# A minibinder on the strands of tRNA pseudouridine synthase C

The binder covered a surface built mostly of β-strands, with loops around its rim, on tRNA pseudouridine synthase C from Bibersteinia trehalosi. This surface mixed exposed backbone with aromatic, aliphatic and charged side chains. All structures and changes in binding described here came from computation, and none was measured.

Target sequence: MKKLLALASIATVGALTVSVQTVAQTAEIPRAYLSVMDMSGKVAKNTGNQIYSVSNSNLQLCWAASGIPLEPANLNKVTELFIAPSVKAKFVKPGAAIKVENERSAITSMMGSADGKTIQTCWRFDQNDPLGKYTLRLNVNDIQFDDLVFELVK

Starting minibinder, 94 residues: MRGDESINFAIEVRNLEELAEKASKILKVDSKAEILAKKFKNKKDDIEKVAEIFHDVVKEDMEKLEKEHGKDLKIHVIFHKPNGEIERYAIKAK

A model of the two together, with the target as the first chain:
Amino acid sequence: MKKLLALASIATVGALTVSVQTVAQTAEIPRAYLSVMDMSGKVAKNTGNQIYSVSNSNLQLCWAASGIPLEPANLNKVTELFIAPSVKAKFVKPGAAIKVENERSAITSMMGSADGKTIQTCWRFDQNDPLGKYTLRLNVNDIQFDDLVFELVK
Amino acid sequence: MRGDESINFAIEVRNLEELAEKASKILKVDSKAEILAKKFKNKKDDIEKVAEIFHDVVKEDMEKLEKEHGKDLKIHVIFHKPNGEIERYAIKAK
């Protein structure tokens, strides 16, 4: 008597493939954000303006950029060009290449992006830094962003 | 002027569900994304409460990462509100 148990094995249908759908990324416009952040407390908050009081040791100047292709690993080339109000301005960033021409400091470093879509860094200023208006020009992977402006005050 | 030496992550989000998902992925605790999203419900305009909830759920995960790297950790959030405003904050481990 032939048994029919062979036909009950339909559960081994290996022809079902879960289609991994590749979603085409929408082209985005490059955008950068500059914020003076108050780092006191568990939640650091945007102060709401671009005025940095150098006597406040809880502040950091932070920028973030998005809307451009980014590598997750430390392979994104970032150039921060600061135009300071004085030739006395001095920027220090470990591991970065720094080129100074008068009031202009170009800081080049390699950075990662945790979500592959956003890249950011922060700077601390203090009472030794020249007061006045600064301009920051960002280049990320040779994509240049619009100038960002901030001011250091007492 | 000195560049910051913390471990800094940045994520861009449009709602608290995205915050829960992306932050959990960064901290390698993807299983906690649903928990965070549920606790965030109705808290979108209260960043202090959002940060409190975040710490309640993943504080130990953040502290573990800080200990492994010997550096402070910050998760910068760039939040696109429905009204077009952008709110920026950073959640610190401590």

In each round, a script made mutations in the working design, the best binder up to that point. Mutated positions always belong to the binder.

## The two ends of the binder chain

Round 1 combined M to Y at position 1, R to H at position 2 and E to I at position 12, and it scored below the starting design. The binder's first strand shifted its pairing: Y1 bonded to the backbone of target R124, leaving the pocket around target F91, W123 and F125. In strand 2, isoleucine could not reproduce the glutamate's salt bridge to target R31 or its hydrogen bonds to target Y33 and S66. Either disruption could have been responsible.

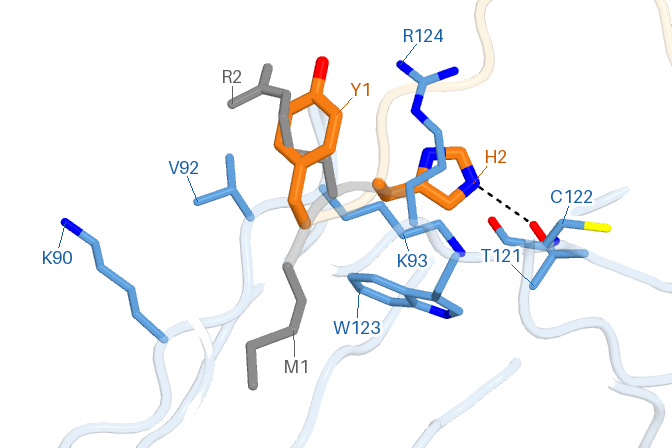
M to Y at position 1 and R to H at position 2 near target K90, V92, W123 and R124, with old side chains gray, new ones orange and target residues blue. Here and below, any dashes link polar atoms that lie close in one sampled model; the description keeps to bonds found in a majority of the models.

Round 2 tried K to R at position 22, E to G at position 48 and A to L at position 90, for a large predicted loss. Two helices gave up salt bridges, to target D115 and K45, and the new arginine lay near the like charge of target K117. Binder L90, in strand 4, kept its backbone bond to target A44 and added side-chain contact with target M39 and A44, which did not compensate.

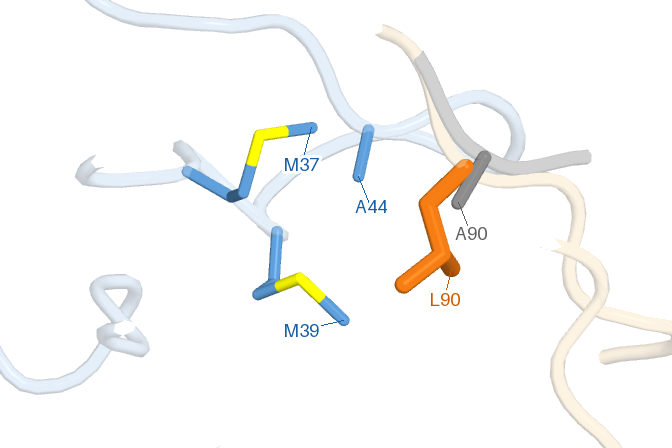
A to L at position 90, with target M37, M39 and A44.

In round 3, K to E at position 74 and Y to G at position 89 were predicted to be tolerated, though they were not kept. In strand 3, glutamate lay against target M39 and hydrogen-bonded to target Q60 just as lysine had, so the sign of the charge seemed unimportant. Glycine gave up the tyrosine's contact with target V43 at no evident net cost.

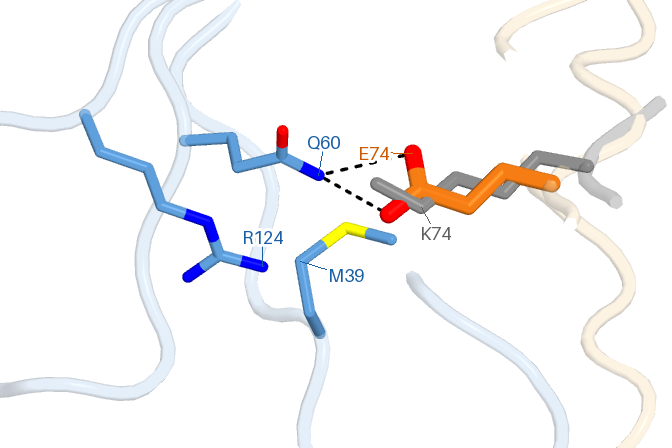
K to E at position 74, with target M39, Q60 and R124.

## Strand 1, its loop and strand 4

Round 4 brought D to L at position 4 and I to L at position 91. Predicted affinity rose, and both entered the working design. In the binder's first loop, aspartate had formed a salt bridge with target R124 and a hydrogen bond with target Q60. Leucine instead nestled against target Q60, C122 and R124, keeping the backbone bond to C122. Long polar side chains have nonpolar stems, and covering them may have been worth more than the polar bonds. Position 91 only grazed the target before and after, making position 4 the likelier contributor.

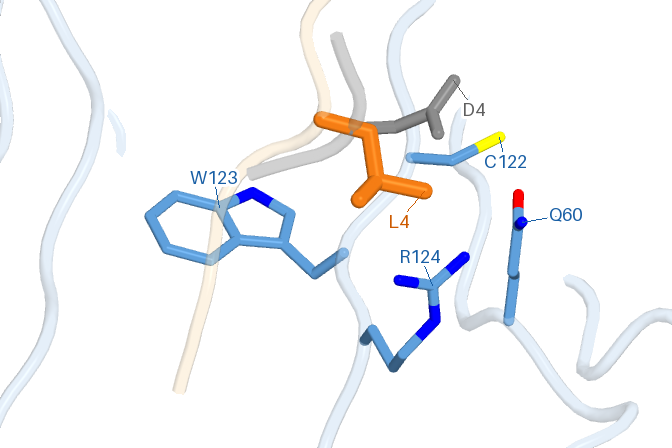
D to L at position 4, with target Q60, C122, W123 and R124.

Round 5 made N to Q at position 8, R to E at position 88 and A to G at position 90. The set was predicted to be harmless but was not adopted. Binder Q8 gained a hydrogen bond to target Q120, while position 88 lost its own bond to that residue and its contact with target M37 and C62. Strand 4 kept its backbone pairing with target A44 and N46, which did not require the original side chains.

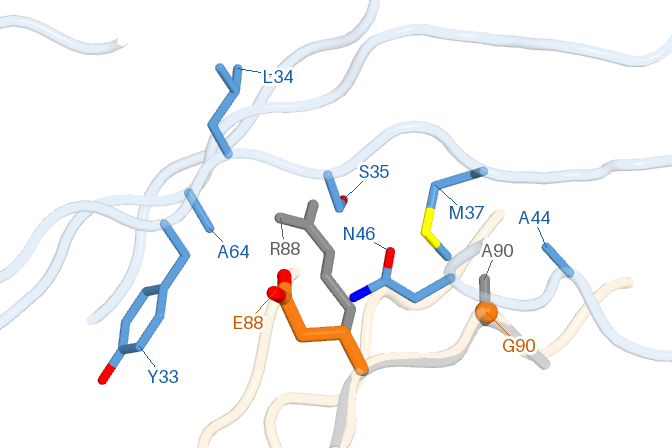
R to E at position 88 and A to G at position 90, with target S35, M37, A44 and N46.

In round 6, R to I at position 2 and A to E at position 90 were predicted to be severely damaging. The old residues had bonded to the backbones of target R124 and A44, respectively. The variant could not be placed reliably on the target, so there were no new contacts to interpret. One possibility was that glutamate, like leucine earlier, was too large for position 90.

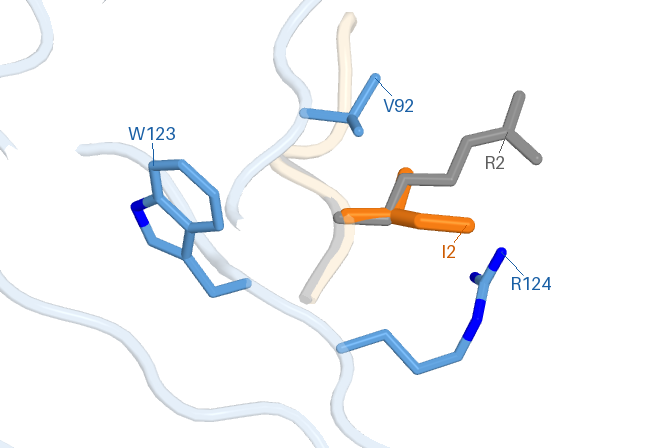
R to I at position 2, with target V92, W123 and R124.

Round 7 joined M to G at position 1 with R to E at position 88 and A to G at position 90. It scored above the working design and replaced it. Binder G1 gave up the methionine's extensive contact with the target's aromatic pocket, yet kept the hydrogen bonds to target K90, V92 and D129. Strand 4 again stayed paired. The comparison with round 5 pointed toward position 1, although position 8 also differed. Perhaps glycine let the strand settle more easily, but the contacts did not explain the gain.

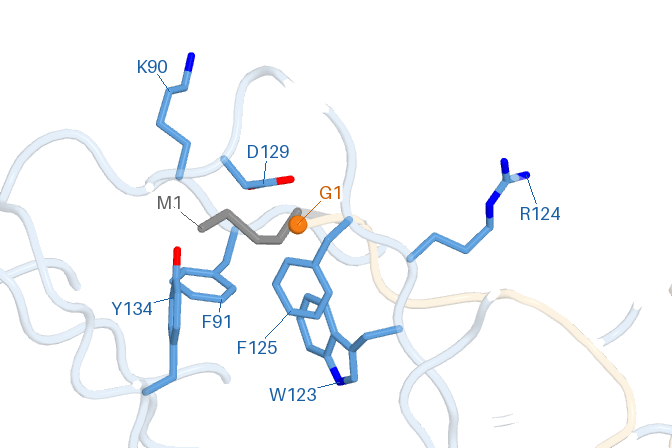
M to G at position 1, with target K90, F91, W123, F125 and D129.

## The central strands and their flanks

Round 8 introduced N to Q at position 8, M to L at position 62 and I to H at position 78, and predicted affinity fell. Position 8 moved its contact from target Q120 to T121, while position 62 stayed off the interface. In strand 3, isoleucine had rested on target Y33, and histidine added hydrogen bonds to target Y33 and Q120. However, binder E12 lost its links to target R31 and Y33, suggesting that the new bonds came at a neighbor's expense.

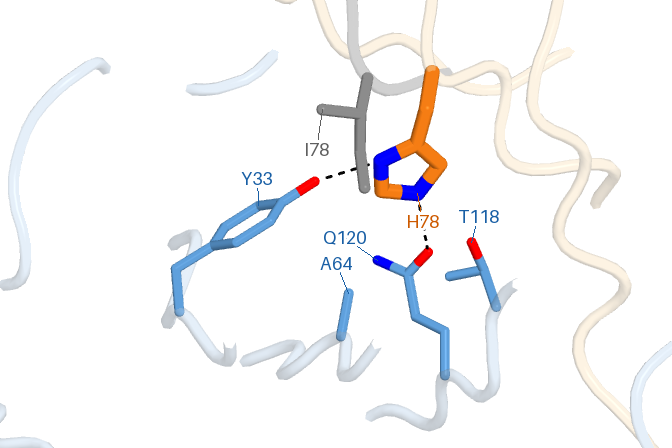
I to H at position 78, with target Y33, A64, T118 and Q120.

With A to I at position 10 and K to I at position 94, round 9 scored far below the working design. Alanine had fitted against target T118 and Q120, but the bulkier isoleucine reached only T118. Binder E12 also lost its hydrogen bonds to target Y33 and S66. Since position 94 remained peripheral, crowding of strand 2 was the more plausible cause.

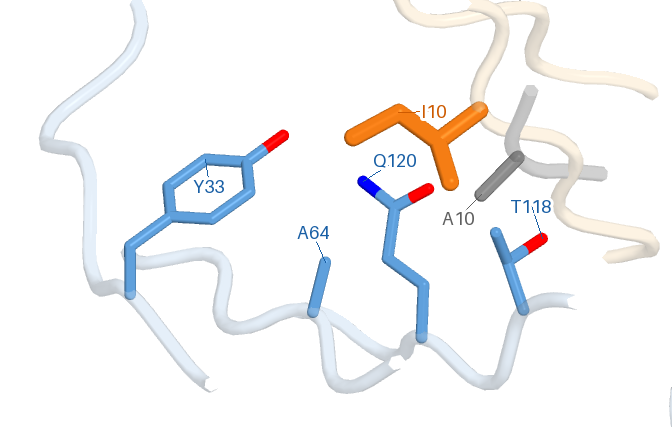
A to I at position 10, with target Y33, A64, T118 and Q120.

Round 10 combined R to I at position 2, E to N at position 5 and L to F at position 91. The mutations were predicted to be advantageous and were carried forward. Binder I2 kept the backbone bond to target R124 while removing a positive charge beside it, and binder N5 still touched target P94. The larger ring of binder F91 settled on target V43, which leucine had only brushed. No single mutation could be credited, but isoleucine was evidently acceptable at position 2, deepening the suspicion of position 90 in round 6.

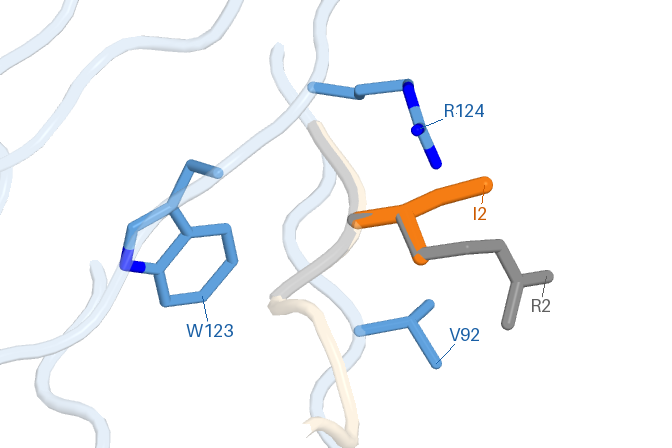
R to I at position 2, with target V92, W123 and R124.

In round 11, L to D at position 4 and E to R at position 12 gave a predicted loss. Aspartate kept its hold on target C122 but lost the leucine's contacts with target Q60, W123 and R124. Arginine abandoned target R31, Y33 and S66 and formed a salt bridge with target E28 instead. That new charge pair did not make up for the two disrupted sites.

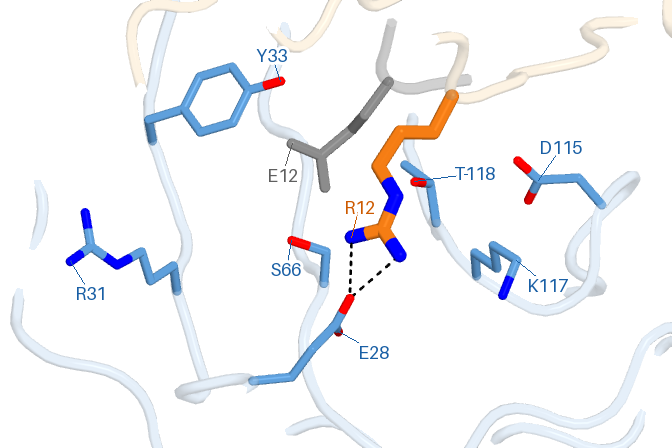
E to R at position 12, with target E28, R31, Y33, S66 and K117.

Round 12 paired N to Q at position 8 with H to N at position 55. Predicted affinity held steady, and the working design stood. The longer amide traded a hydrogen bond to target T121 for bonds to target Q120 and the backbone of C122, apparently an even exchange. Binder N55, in helix 3, only skimmed target K42.

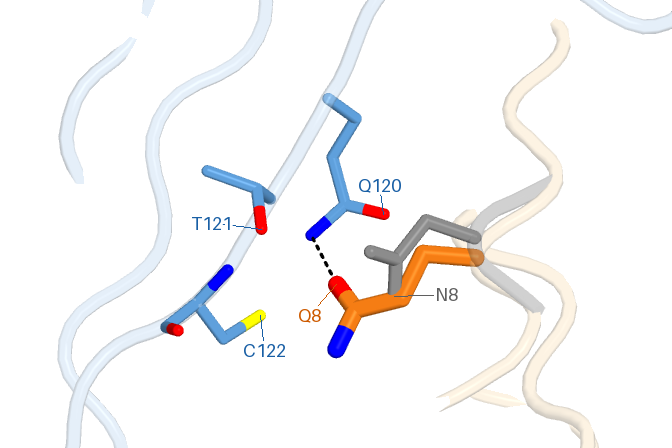
N to Q at position 8, with target Q120, T121 and C122.

The mutations of round 13, I to R at position 2, K to E at position 28 and I to H at position 78, were predicted to be harmful. Arginine regained contact with target V92 but put a positive charge near target R124. Position 28 stayed clear of the target. Binder H78 again bonded to target Y33 and Q120, and binder E12 again lost Y33. Repulsion, this rearrangement or both might have mattered.

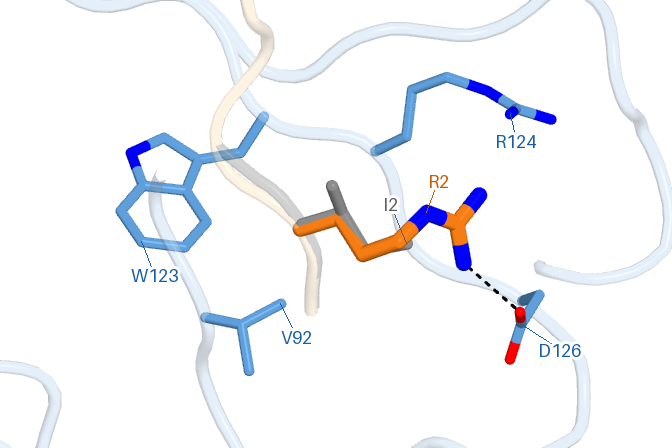
I to R at position 2, with target V92, W123, R124 and D126.

## The rim and the target's Y33 patch

Round 14 made L to A at position 4, I to K at position 26 and I to V at position 47, producing a large predicted loss. Alanine retained only target C122 among the leucine's partners. In helix 1, lysine still lay against target A114 and D115 and added a hydrogen bond to the A114 backbone, but it brought a charge into a previously hydrophobic position. Position 47 made little contact either way.

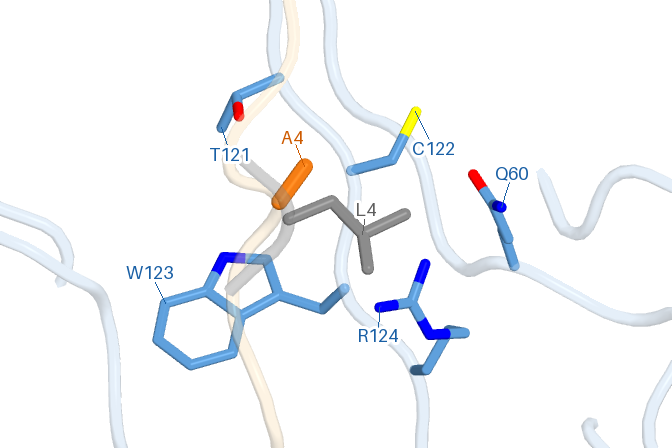
L to A at position 4, with target Q60, C122, W123 and R124.

Round 15 tested N to Q at position 8 with I to H at position 78 and scored below the working design. Binder Q8 loosened its contact with the target strand around T121. Binder H78 bonded to target Y33 and Q120 in place of the isoleucine's nonpolar contact, and binder E12 once more lost Y33. Glutamine at position 8 had appeared in neutral rounds, whereas every histidine variant at position 78 fared worse. The histidine was therefore the likely cause, perhaps by competing for the tyrosine.

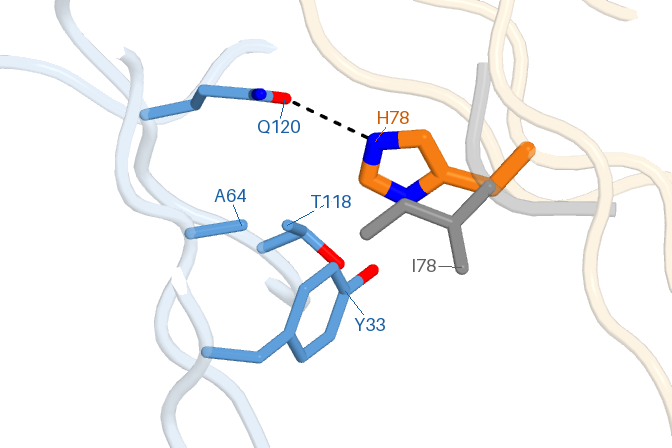
I to H at position 78, with target Y33, A64, T118 and Q120.

In round 16, I to Y at position 11, E to T at position 12 and F to I at position 91 made predicted affinity fall steeply. Tyrosine gained contact with target D115, but the short, neutral threonine bonded to target D115 and T118 instead of R31, Y33 and S66. Isoleucine also weakened the contact with target V43. Every replacement of binder E12 had lost the same network and accompanied a decline, though always alongside other mutations.

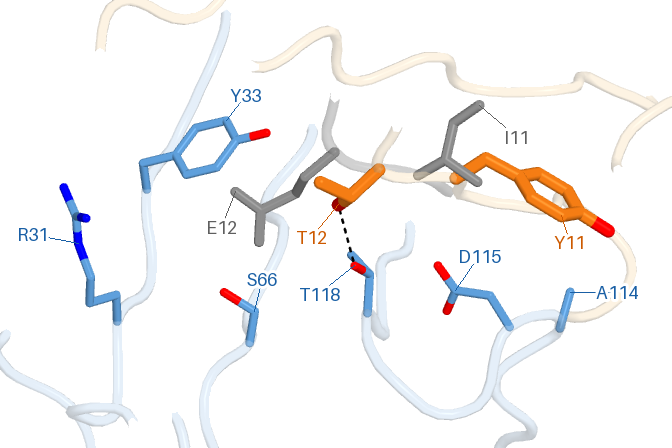
E to T at position 12 and I to Y at position 11, with target R31, Y33, S66, D115 and T118.

Round 17 tried G to A at position 1, L to A at position 4 and I to L at position 26. These were predicted to be tolerated and were not kept. Binder A1 preserved its hydrogen bonds and touched target F91, W123 and F125, while binder L26 maintained contact with target A114 and D115. Alanine at position 4 shed the same contacts as in round 14. Either the other mutations offset this, or that earlier loss had owed more to the lysine at position 26.

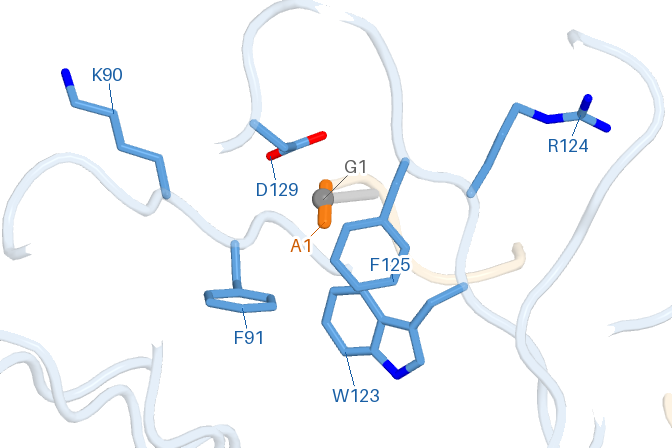
G to A at position 1, with target K90, F91, W123, F125 and D129.

In round 18, L to I at position 4 and E to Q at position 88 left predicted affinity about level, so the working design stayed. Isoleucine reached the same target residues as leucine. Glutamine kept the glutamate's hydrogen bond to target S35 and backbone pairing with target N46, suggesting that a negative charge was unnecessary there.

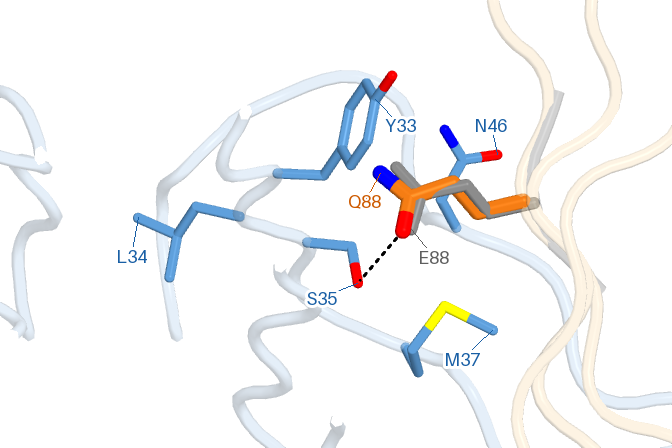
E to Q at position 88, with target Y33, S35, M37 and N46.

## The whole interface

The best design came from round 10 and carried the mutations of rounds 4, 7 and 10. It scored far above the start, with a confidently modelled interface.

Its sequence: GIGLNSINFAIEVRNLEELAEKASKILKVDSKAEILAKKFKNKKDDIEKVAEIFHDVVKEDMEKLEKEHGKDLKIHVIFHKPNGEIEEYGFKAK

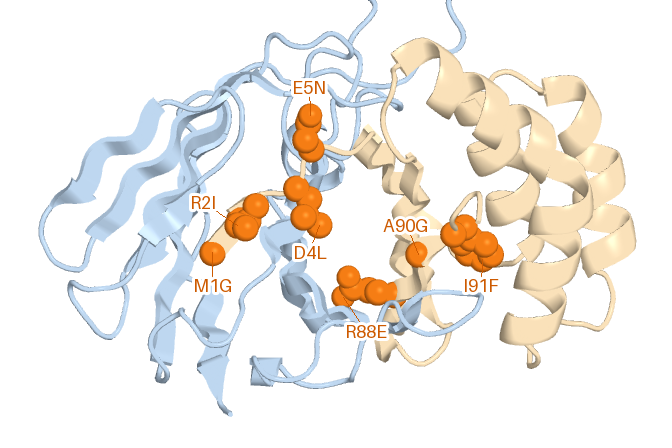
The final complex, with the target pale blue, the binder pale orange and side chains that differ from the start as orange spheres.

The predictions favored a binder anchored by backbone pairing, with positions 1 to 4 along target K90, V92, C122 and R124, and positions 88 and 90 along target N46 and A44. These strands suited glycine or alanine at positions 1 and 90, and a hydrogen-bonding glutamate or glutamine at position 88. Hydrophobic residues were favored at position 2, at position 4 against target Q60, C122 and R124, and at position 26 against target A114. Phenylalanine at position 91 covered target V43.

In the center, the predictions favored glutamate at position 12 to engage target R31, Y33 and S66, flanked by a small alanine at position 10 and a nonpolar isoleucine at position 78. They argued against bulk at positions 10 and 90, histidine at position 78 and any replacement tried at position 12, and more tentatively against charge at positions 2, 4 and 26. Because mutations came in groups, these preferences remained inferences, but added hydrogen bonds repeatedly failed to raise predicted affinity when they displaced the network around target Y33.